Single substitutions in a minibinder against an Htaa domain-containing protein

Target sequence: MPNAPESSAHLTGLLWGLSGGFLTYLHRMNAHIQLSSGAGQTSTSDFYFPDQDQDQFDYHLLTGTLTFTGGVRVVAHHGLLNVAFVAPWLVISDRSVRLSVADERGESLPRIELADVSLPTPTCDGTTLMWSGAQTYLLESGLSLFGDAYPASTSLAPITLRIPWRE

Starting binder sequence: MSATMTVQLSEDSYAILEMDDDKPRLYIRYDNPDKPIRELDLDKDTDLLTEEDKRKVRKGMILLFDKVQAAKKQ

Computed backbone of the complex, before any changes:
């Protein structure tokens, strides 16, 4: 799972480009990107977060919690902008799908609830279960992770999830 | 493309944020006309700002950048 940046087409994990506008800002301002705990960045600038054993996810109901590791810290303007996206989790219930991250110290709890997620119908090739291009919408509780520049409900970059299939 | 934004920092001081063709610039302006506008270097001087002022400035810079990018696409 470490060293995944060259090709992510067959990797298991979570792929996410944050926000297109935000990422463009970071690139134009020569922000420093610090990757940790196995996180990577693809050639298309999406960030890769490795999957964990998904022991809290029900493969028959397709509900429960999907957990990922890895940390992405972005720093611009000598620290004026300094935000981190660490250990994203996806909580899938009958009523909602929520993307969350650890706090900036890397604590598993409490979570920063970052976005509502609209999951598409997944596909499975017999070995890998995939949700491709799930739309994400910023929550009030996640505003600071984007410098408070965007209001709640702002559409963020879509996420793509790949996990090993288990009967 | 260029654009500016003014953000109040204190009772008597303001940040003027400028985005000129993707180049951000930051000035401090005072309500006192006898105090000149001071430019802060974003690569060196940002630790001179309070944490609250940093938050206001980074929010403004991102918003201003987005406005400039949107204008370029029209």
């Amino acid at each position: 799972m470490p060293n995944a940046p060259e090709s992510s087409a067959h990797l298991t994990g979570l792929l996410w480009g944050l926000s297109g506008g935000f990422l463009t800002y970071l690139h134009r301002m020569n922000a420093h990107i610090q990757l940790s705990s196995g996180a990577g960045q693809t050639s298309t600038s999406d960030f890769y977060f490795p999957d964990q054993d998904q022991d809290q996810f029900d493969y028959h109901l397709l509900t429960g919690t999907l957990t990922f590791t890895g940390g992405v810290r972005v720093v611009a303007h000598h620290g004026l902008l300094n935000v981190a996206f660490v250990a994203p989790w996806l909580v899938i219930s009958d009523r909602s799908v929520r993307l969350s991250v650890a706090d900036e110290r890397g604590e598993s709890l409490p979570r920063i609830e970052l976005a509502d997620v609209s999951l598409p119908t997944p596909t499975c090739d017999g070995t890998t279960l995939m949700w491709s291009g799930a739309q994400t919408y910023l929550l009030e509780s996640g505003l600071s992770l984007f410098g408070d520049a965007y209001p709640a409900s702002t559409s963020l970059a879509p996420i793509t999830l790949r996990i090993p299939w288990r009967e | 493309m260029s654009a500016t934004m003014t953000v109040q920092l204190s009772e008597d001081s303001y940040a003027i944020l400028e985005m000129d063709d993707d180049k951000p610039r930051l000035y401090i302006r005072y309500d006192n006309p006898d105090k000149p506008i001071r430019e802060l270097d974003l690569d060196k001087d940002t630790d001179l700002l309070t944490e609250e002022d940093k938050r206001k400035v980074r929010k403004g810079m991102i918003l201003l950048f987005d406005k400039v990018q949107a204008a370029k696409k029209q």

The target was an Htaa domain-containing protein from an Actinomycetes bacterium, possibly a single domain of it. The site comprised a helical face bearing Phe22, Thr24, Tyr25, Arg28 and Met29, a loop around His77 leading into strand residues Leu80 and Leu81, and a loop spanning Gly147 to Tyr150. The 74-residue binder laid its helix across this surface, with its strands reaching target Met29 and a loop lying beside target His77.

All structures and binding effects described here were predicted by computation, not measured. Each candidate carried one substitution in the binder and was compared with the template, the best design up to that point.

The substitution p.Asp45Glu was expected to enhance affinity greatly. Asp45, in the binder loop, had no steady contact with the target, and Glu45 only grazed target His78. However, the backbone of neighbouring Lys44 gained a hydrogen bond to His78, suggesting that the longer acidic residue acted indirectly, by changing how the loop sat. This candidate became the template.

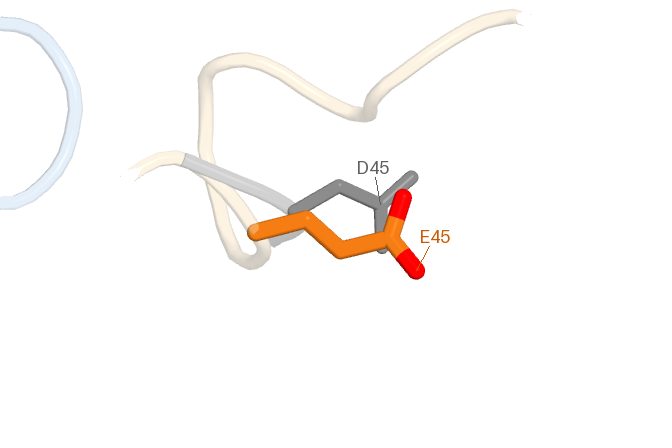
Close-up of p.Asp45Glu, with the old side chain in gray and the new in orange; target residues, blue in these views, were too distant to be drawn. In every panel, a dashed line is a polar contact in that particular model; only those that persist from model to model count as bonds in the text.

With p.Thr46Pro, predicted affinity fell sharply. In the same loop, Thr46 had hydrogen-bonded to the backbone of target His77 and His78 and packed against Leu80. Pro46 merely rested on His78, and the bond from binder Lys44 also disappeared. Proline has neither a hydroxyl nor a backbone NH and restricts the chain, which probably explained the loss. Thr46 was retained.

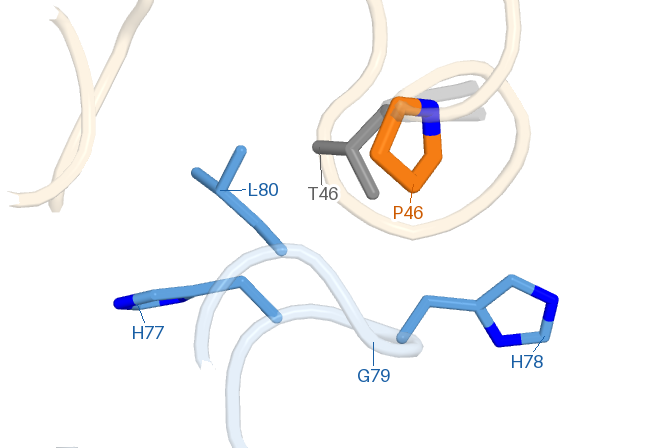
Position 46 in p.Thr46Pro, with target His77, His78, Gly79 and Leu80.

The p.Lys44Val candidate was a poorer predicted binder and was set aside. The backbone hydrogen bond from this loop position to target His78 gave way to a marginal contact. Valine branches close to the main chain and may have disfavoured the conformation that the bond required.

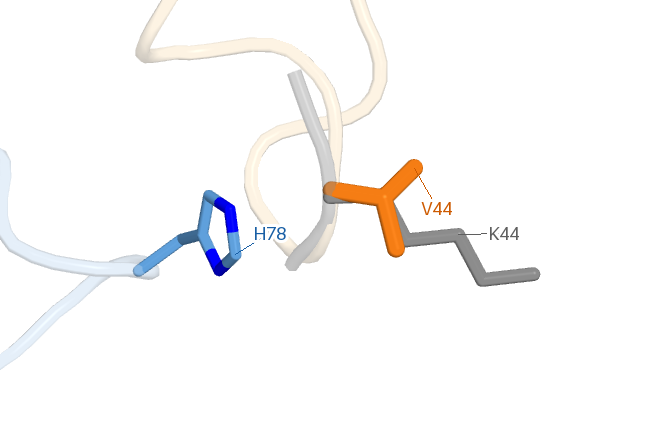
The p.Lys44Val substitution beside target His78.

In the third binder strand, p.Pro24Ile was predicted to be severely damaging. Pro24 had packed against target Met29, whereas the isoleucine variant could not be placed on the target with confidence, so its contacts were unknown. The compact, rigid ring may have both fitted Met29 and shaped the strand. The template kept Pro24.

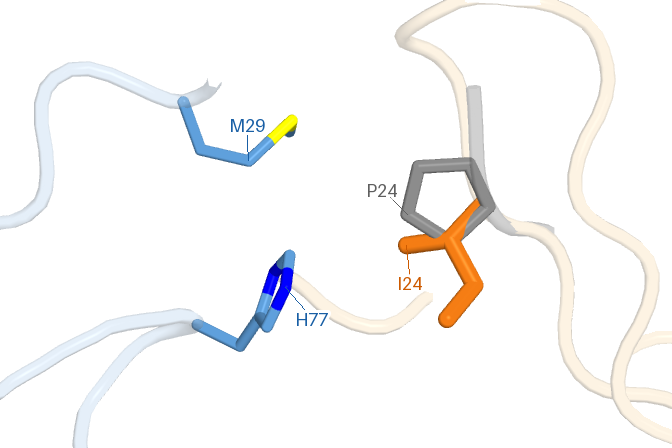
The p.Pro24Ile substitution, shown with target Met29 and His77.

In the binder helix, p.Asp66Asn was predicted to boost binding. Asp66 had brushed target Gly21 and Tyr150, and Asn66 brushed only Tyr150, so the contacts did not explain the gain. Removing a negative charge near the target loop that carries Asp148 was one possible reason. The template became p.Asp45Glu/p.Asp66Asn.

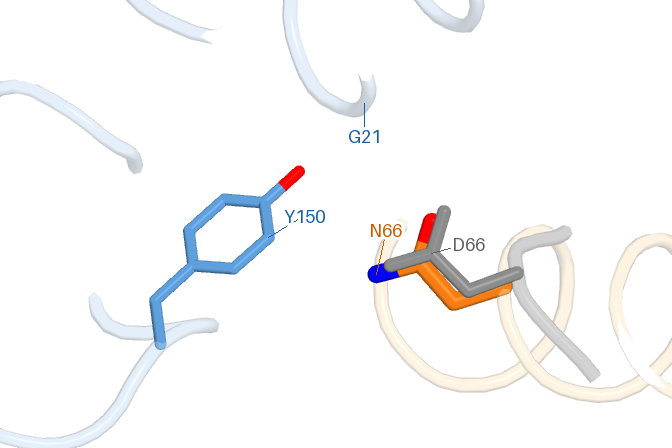
The p.Asp66Asn substitution near target Gly21 and Tyr150.

Predicted affinity was essentially unchanged by p.Thr6Ser. Neither residue at this position in the first binder strand made steady contact with the target, consistent with the lost methyl group mattering little. The substitution was not carried forward.

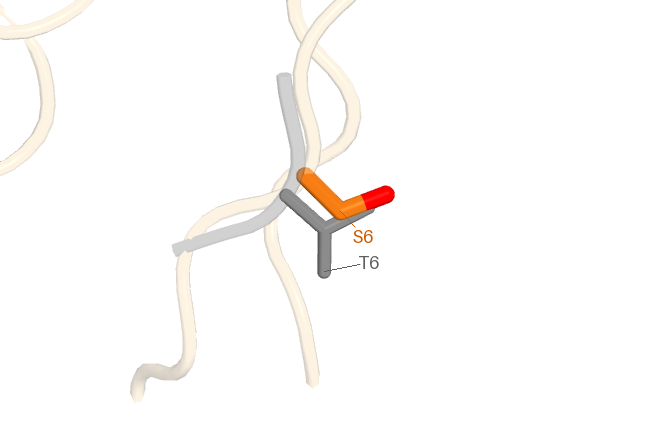
Close-up of p.Thr6Ser, with no target residue near enough to be drawn.

The loop substitution p.Lys44Gln was predicted to be tolerated, without benefit. Gln44 preserved the backbone hydrogen bond to target His78. Together with the valine result, this suggested that a flexible side chain mattered more here than a positive charge. Lys44 stayed in the template.

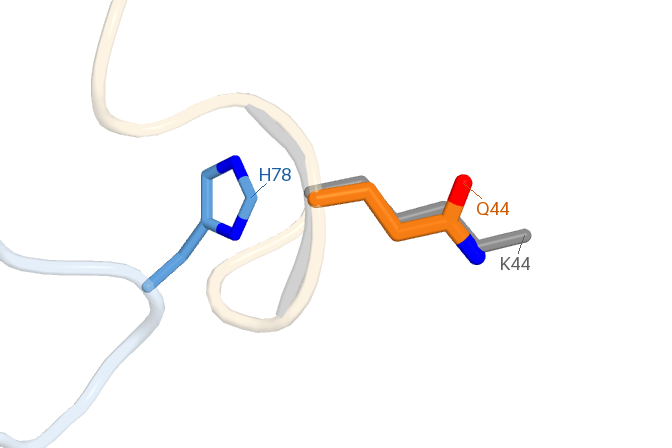
The p.Lys44Gln substitution beside target His78.

Predicted affinity rose with p.Arg58Leu, in the binder helix. Arg58 had hydrogen-bonded to the backbone of target Leu80 and packed against Leu80 and Leu81. Leu58 gave up that bond and packed against Leu81 and Gly147, while binder Ile62 lost its contact with Tyr150. A nonpolar side chain plausibly suited this leucine-rich patch better than a charged group, which is costly to strip of water. The template became p.Asp45Glu/p.Arg58Leu/p.Asp66Asn.

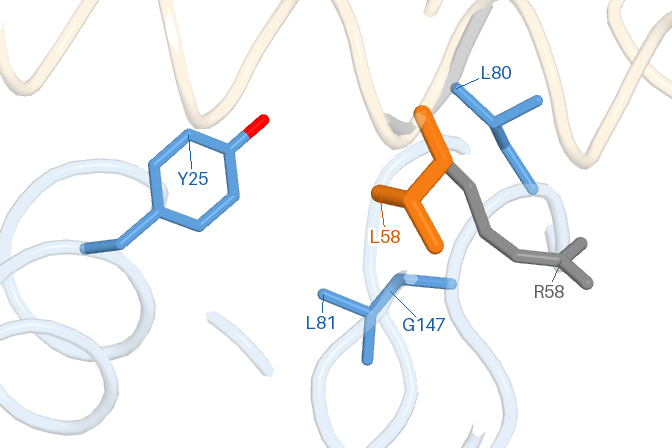
The p.Arg58Leu substitution among target Tyr25, Leu80, Leu81 and Gly147.

The p.Met61Phe candidate was neither a better nor a poorer predicted binder. Met61, in the helix, had only skimmed target Tyr25, and Phe61 skimmed Tyr25 and Leu80. The aromatic ring apparently found room but no close packing, and it was not adopted.

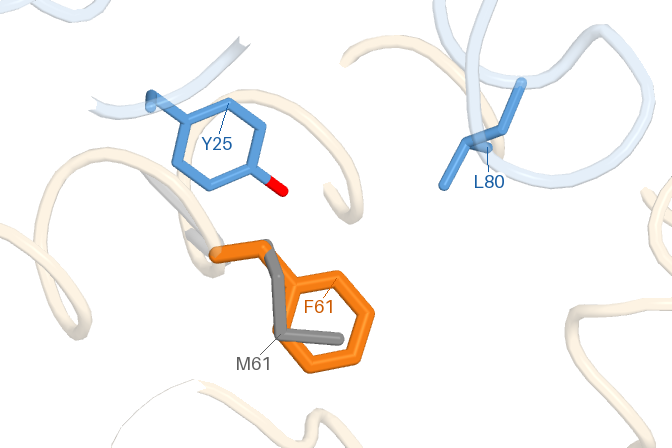
The p.Met61Phe substitution with target Tyr25 and Leu80.

In the binder loop, p.Leu42Ile was expected to leave affinity about the same. Leu42 had lightly touched target His77, His78 and Leu80, whereas Ile42 packed against His77 and Leu80. Binder Asp43 exchanged its backbone hydrogen bond to His78 for a hydrogen bond to His77, and Leu58 gained contact with Leu80. These gains and losses may have offset each other, and the template was unchanged.

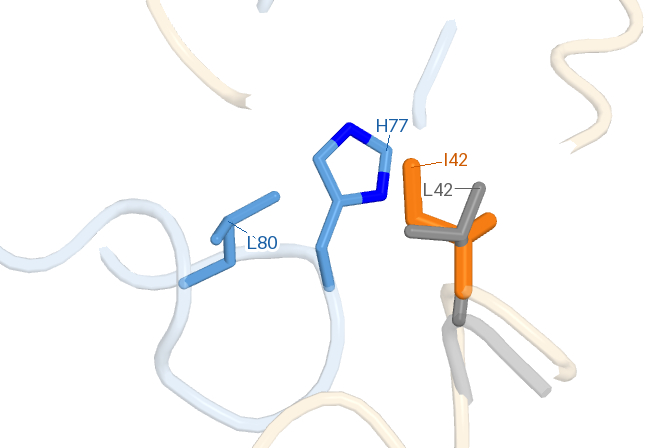
The p.Leu42Ile substitution next to target His77 and Leu80.

The p.Asp47Gln substitution was predicted to diminish binding. Loop residue Asp47 had packed against target His78, but Gln47 made no steady contact. Binder Lys44 and Thr46 both lost their hydrogen bonds to His78, and Val57 lost its packing on Leu80, although Leu58 gained contact there. The spread of these changes suggested that Asp47 helped to position the loop, and it was retained.

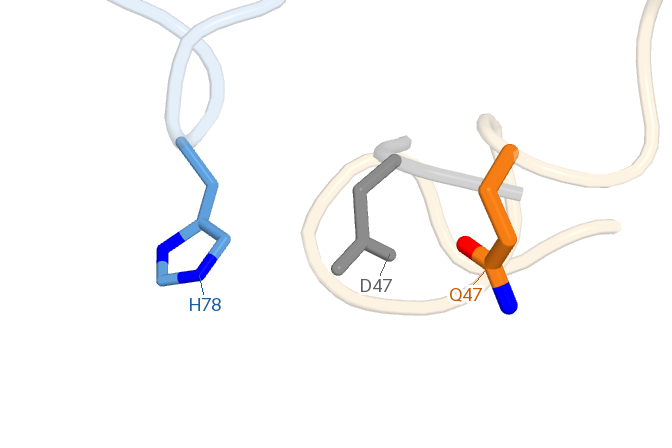
The p.Asp47Gln substitution and target His78.

For p.Asp43Ser, predicted affinity held level. Ser43 kept the hydrogen bond from the loop backbone to target His78, and binder Leu58 picked up contact with Leu80. A main-chain bond would not need the carboxylate, which probably accounted for the tolerance. The template kept Asp43.

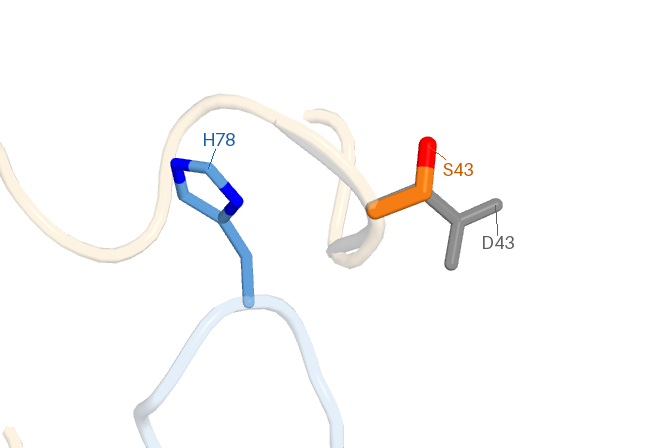
The p.Asp43Ser substitution beside target His78.

The p.Asp47Glu substitution was expected to reduce affinity. Glu47 made only glancing contact with target His78, where Asp47 had packed. Binder Lys44 lost its bond to His78, Val57 its packing on Leu80 and Ile62 its packing on Phe22, while Leu58 gained contact with Leu80. Because glutamate kept the charge yet fared worse, as glutamine had, the short reach of aspartate appeared to matter. Asp47 remained.

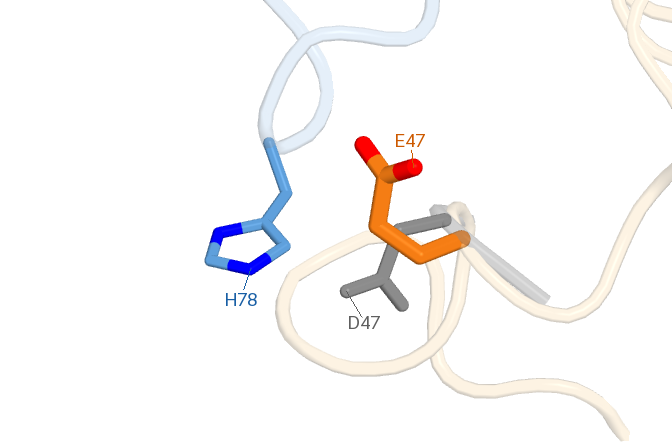
The p.Asp47Glu substitution and target His78.

The p.Ile62Trp candidate was a much poorer predicted binder and was discarded. From the helix, Ile62 had packed against target Phe22, Tyr25 and Ala149. Trp62 kept these partners and added Gly21 and Tyr150, but binder Leu58 lost its contact with Gly147. Despite its wider reach, the indole was probably too bulky for this space and may have unseated the helix.

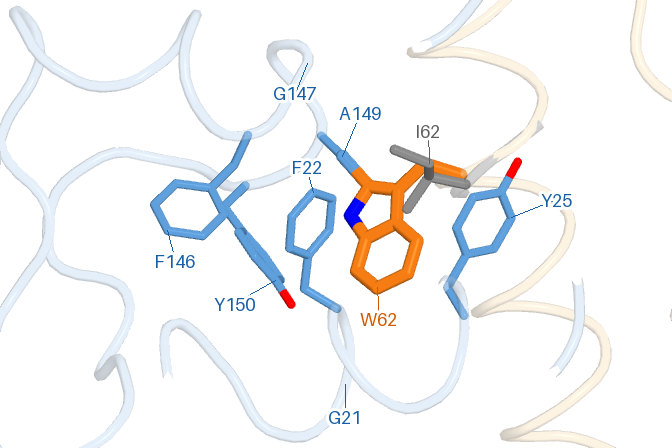
The p.Ile62Trp substitution amid target Gly21, Phe22, Tyr25, Phe146, Gly147, Ala149 and Tyr150.

The substitution p.Lys44Arg was predicted to be tolerated, with no clear gain, and was not adopted. Arg44 maintained the backbone hydrogen bond to target His78, while binder Asp43 lost its own and Leu58 gained contact with Leu80. Like lysine and glutamine, arginine is unbranched near the main chain, which fitted the idea that this position mainly supported the loop conformation.

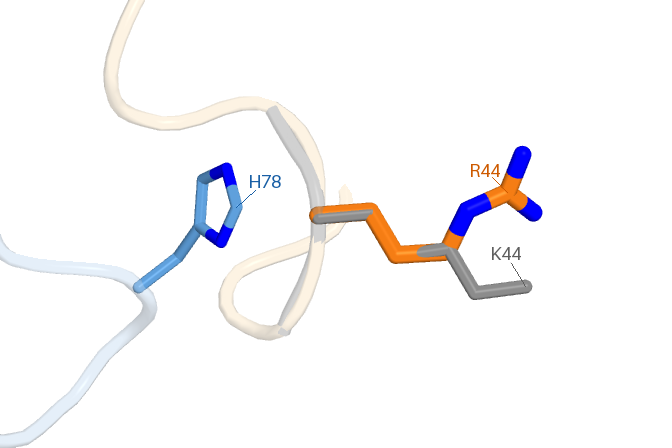
The p.Lys44Arg substitution beside target His78.

The best design overall was p.Asp45Glu/p.Arg58Leu/p.Asp66Asn. It was a far better predicted binder than the starting design, and its interface was modelled with confidence.

Final binder sequence: MSATMTVQLSEDSYAILEMDDDKPRLYIRYDNPDKPIRELDLDKETDLLTEEDKRKVLKGMILLFNKVQAAKKQ

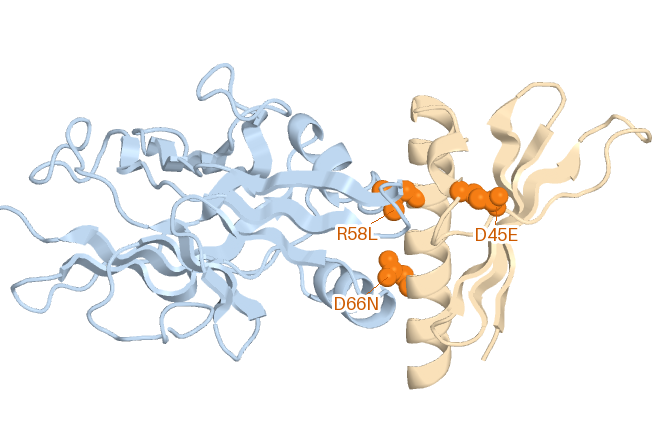
The final complex, with the target in pale blue, the binder in pale orange and the side chains that differ from the start as orange spheres.

At target His77 and His78, the predictions favoured a binder loop held in place for hydrogen bonding, through Thr46 and the backbone at positions 43 and 44. This loop did best with glutamate at 45, threonine at 46, the short aspartate at 47 and a flexible residue such as lysine, glutamine or arginine at 44. Valine at 44, proline at 46 and longer side chains at 47 were disfavoured.

Along the binder helix, the predictions favoured moderately sized aliphatic residues, with leucine at 58 against target Leu81 and Gly147, and isoleucine rather than tryptophan at 62 against Phe22, Tyr25 and Ala149. Neutral asparagine was preferred to aspartate at 66, and in the third strand, proline was preferred to isoleucine at 24, beside target Met29.

The rest of the modelled interface was not varied. Binder Lys54 and Val57 packed on target Leu80, Lys59 on Asp148, Leu63 on Ala149, Met19 on Met29, and Phe65 across Thr24, Tyr25, Arg28 and Met29. Target Arg28 formed a salt bridge with binder Asp22 and a hydrogen bond with Gln69, with the like-charged Lys72 close by. Overall, the predictions favoured preserving the loop geometry and fitting nonpolar side chains to the available space, since added bulk or extra contacts alone did not raise predicted affinity.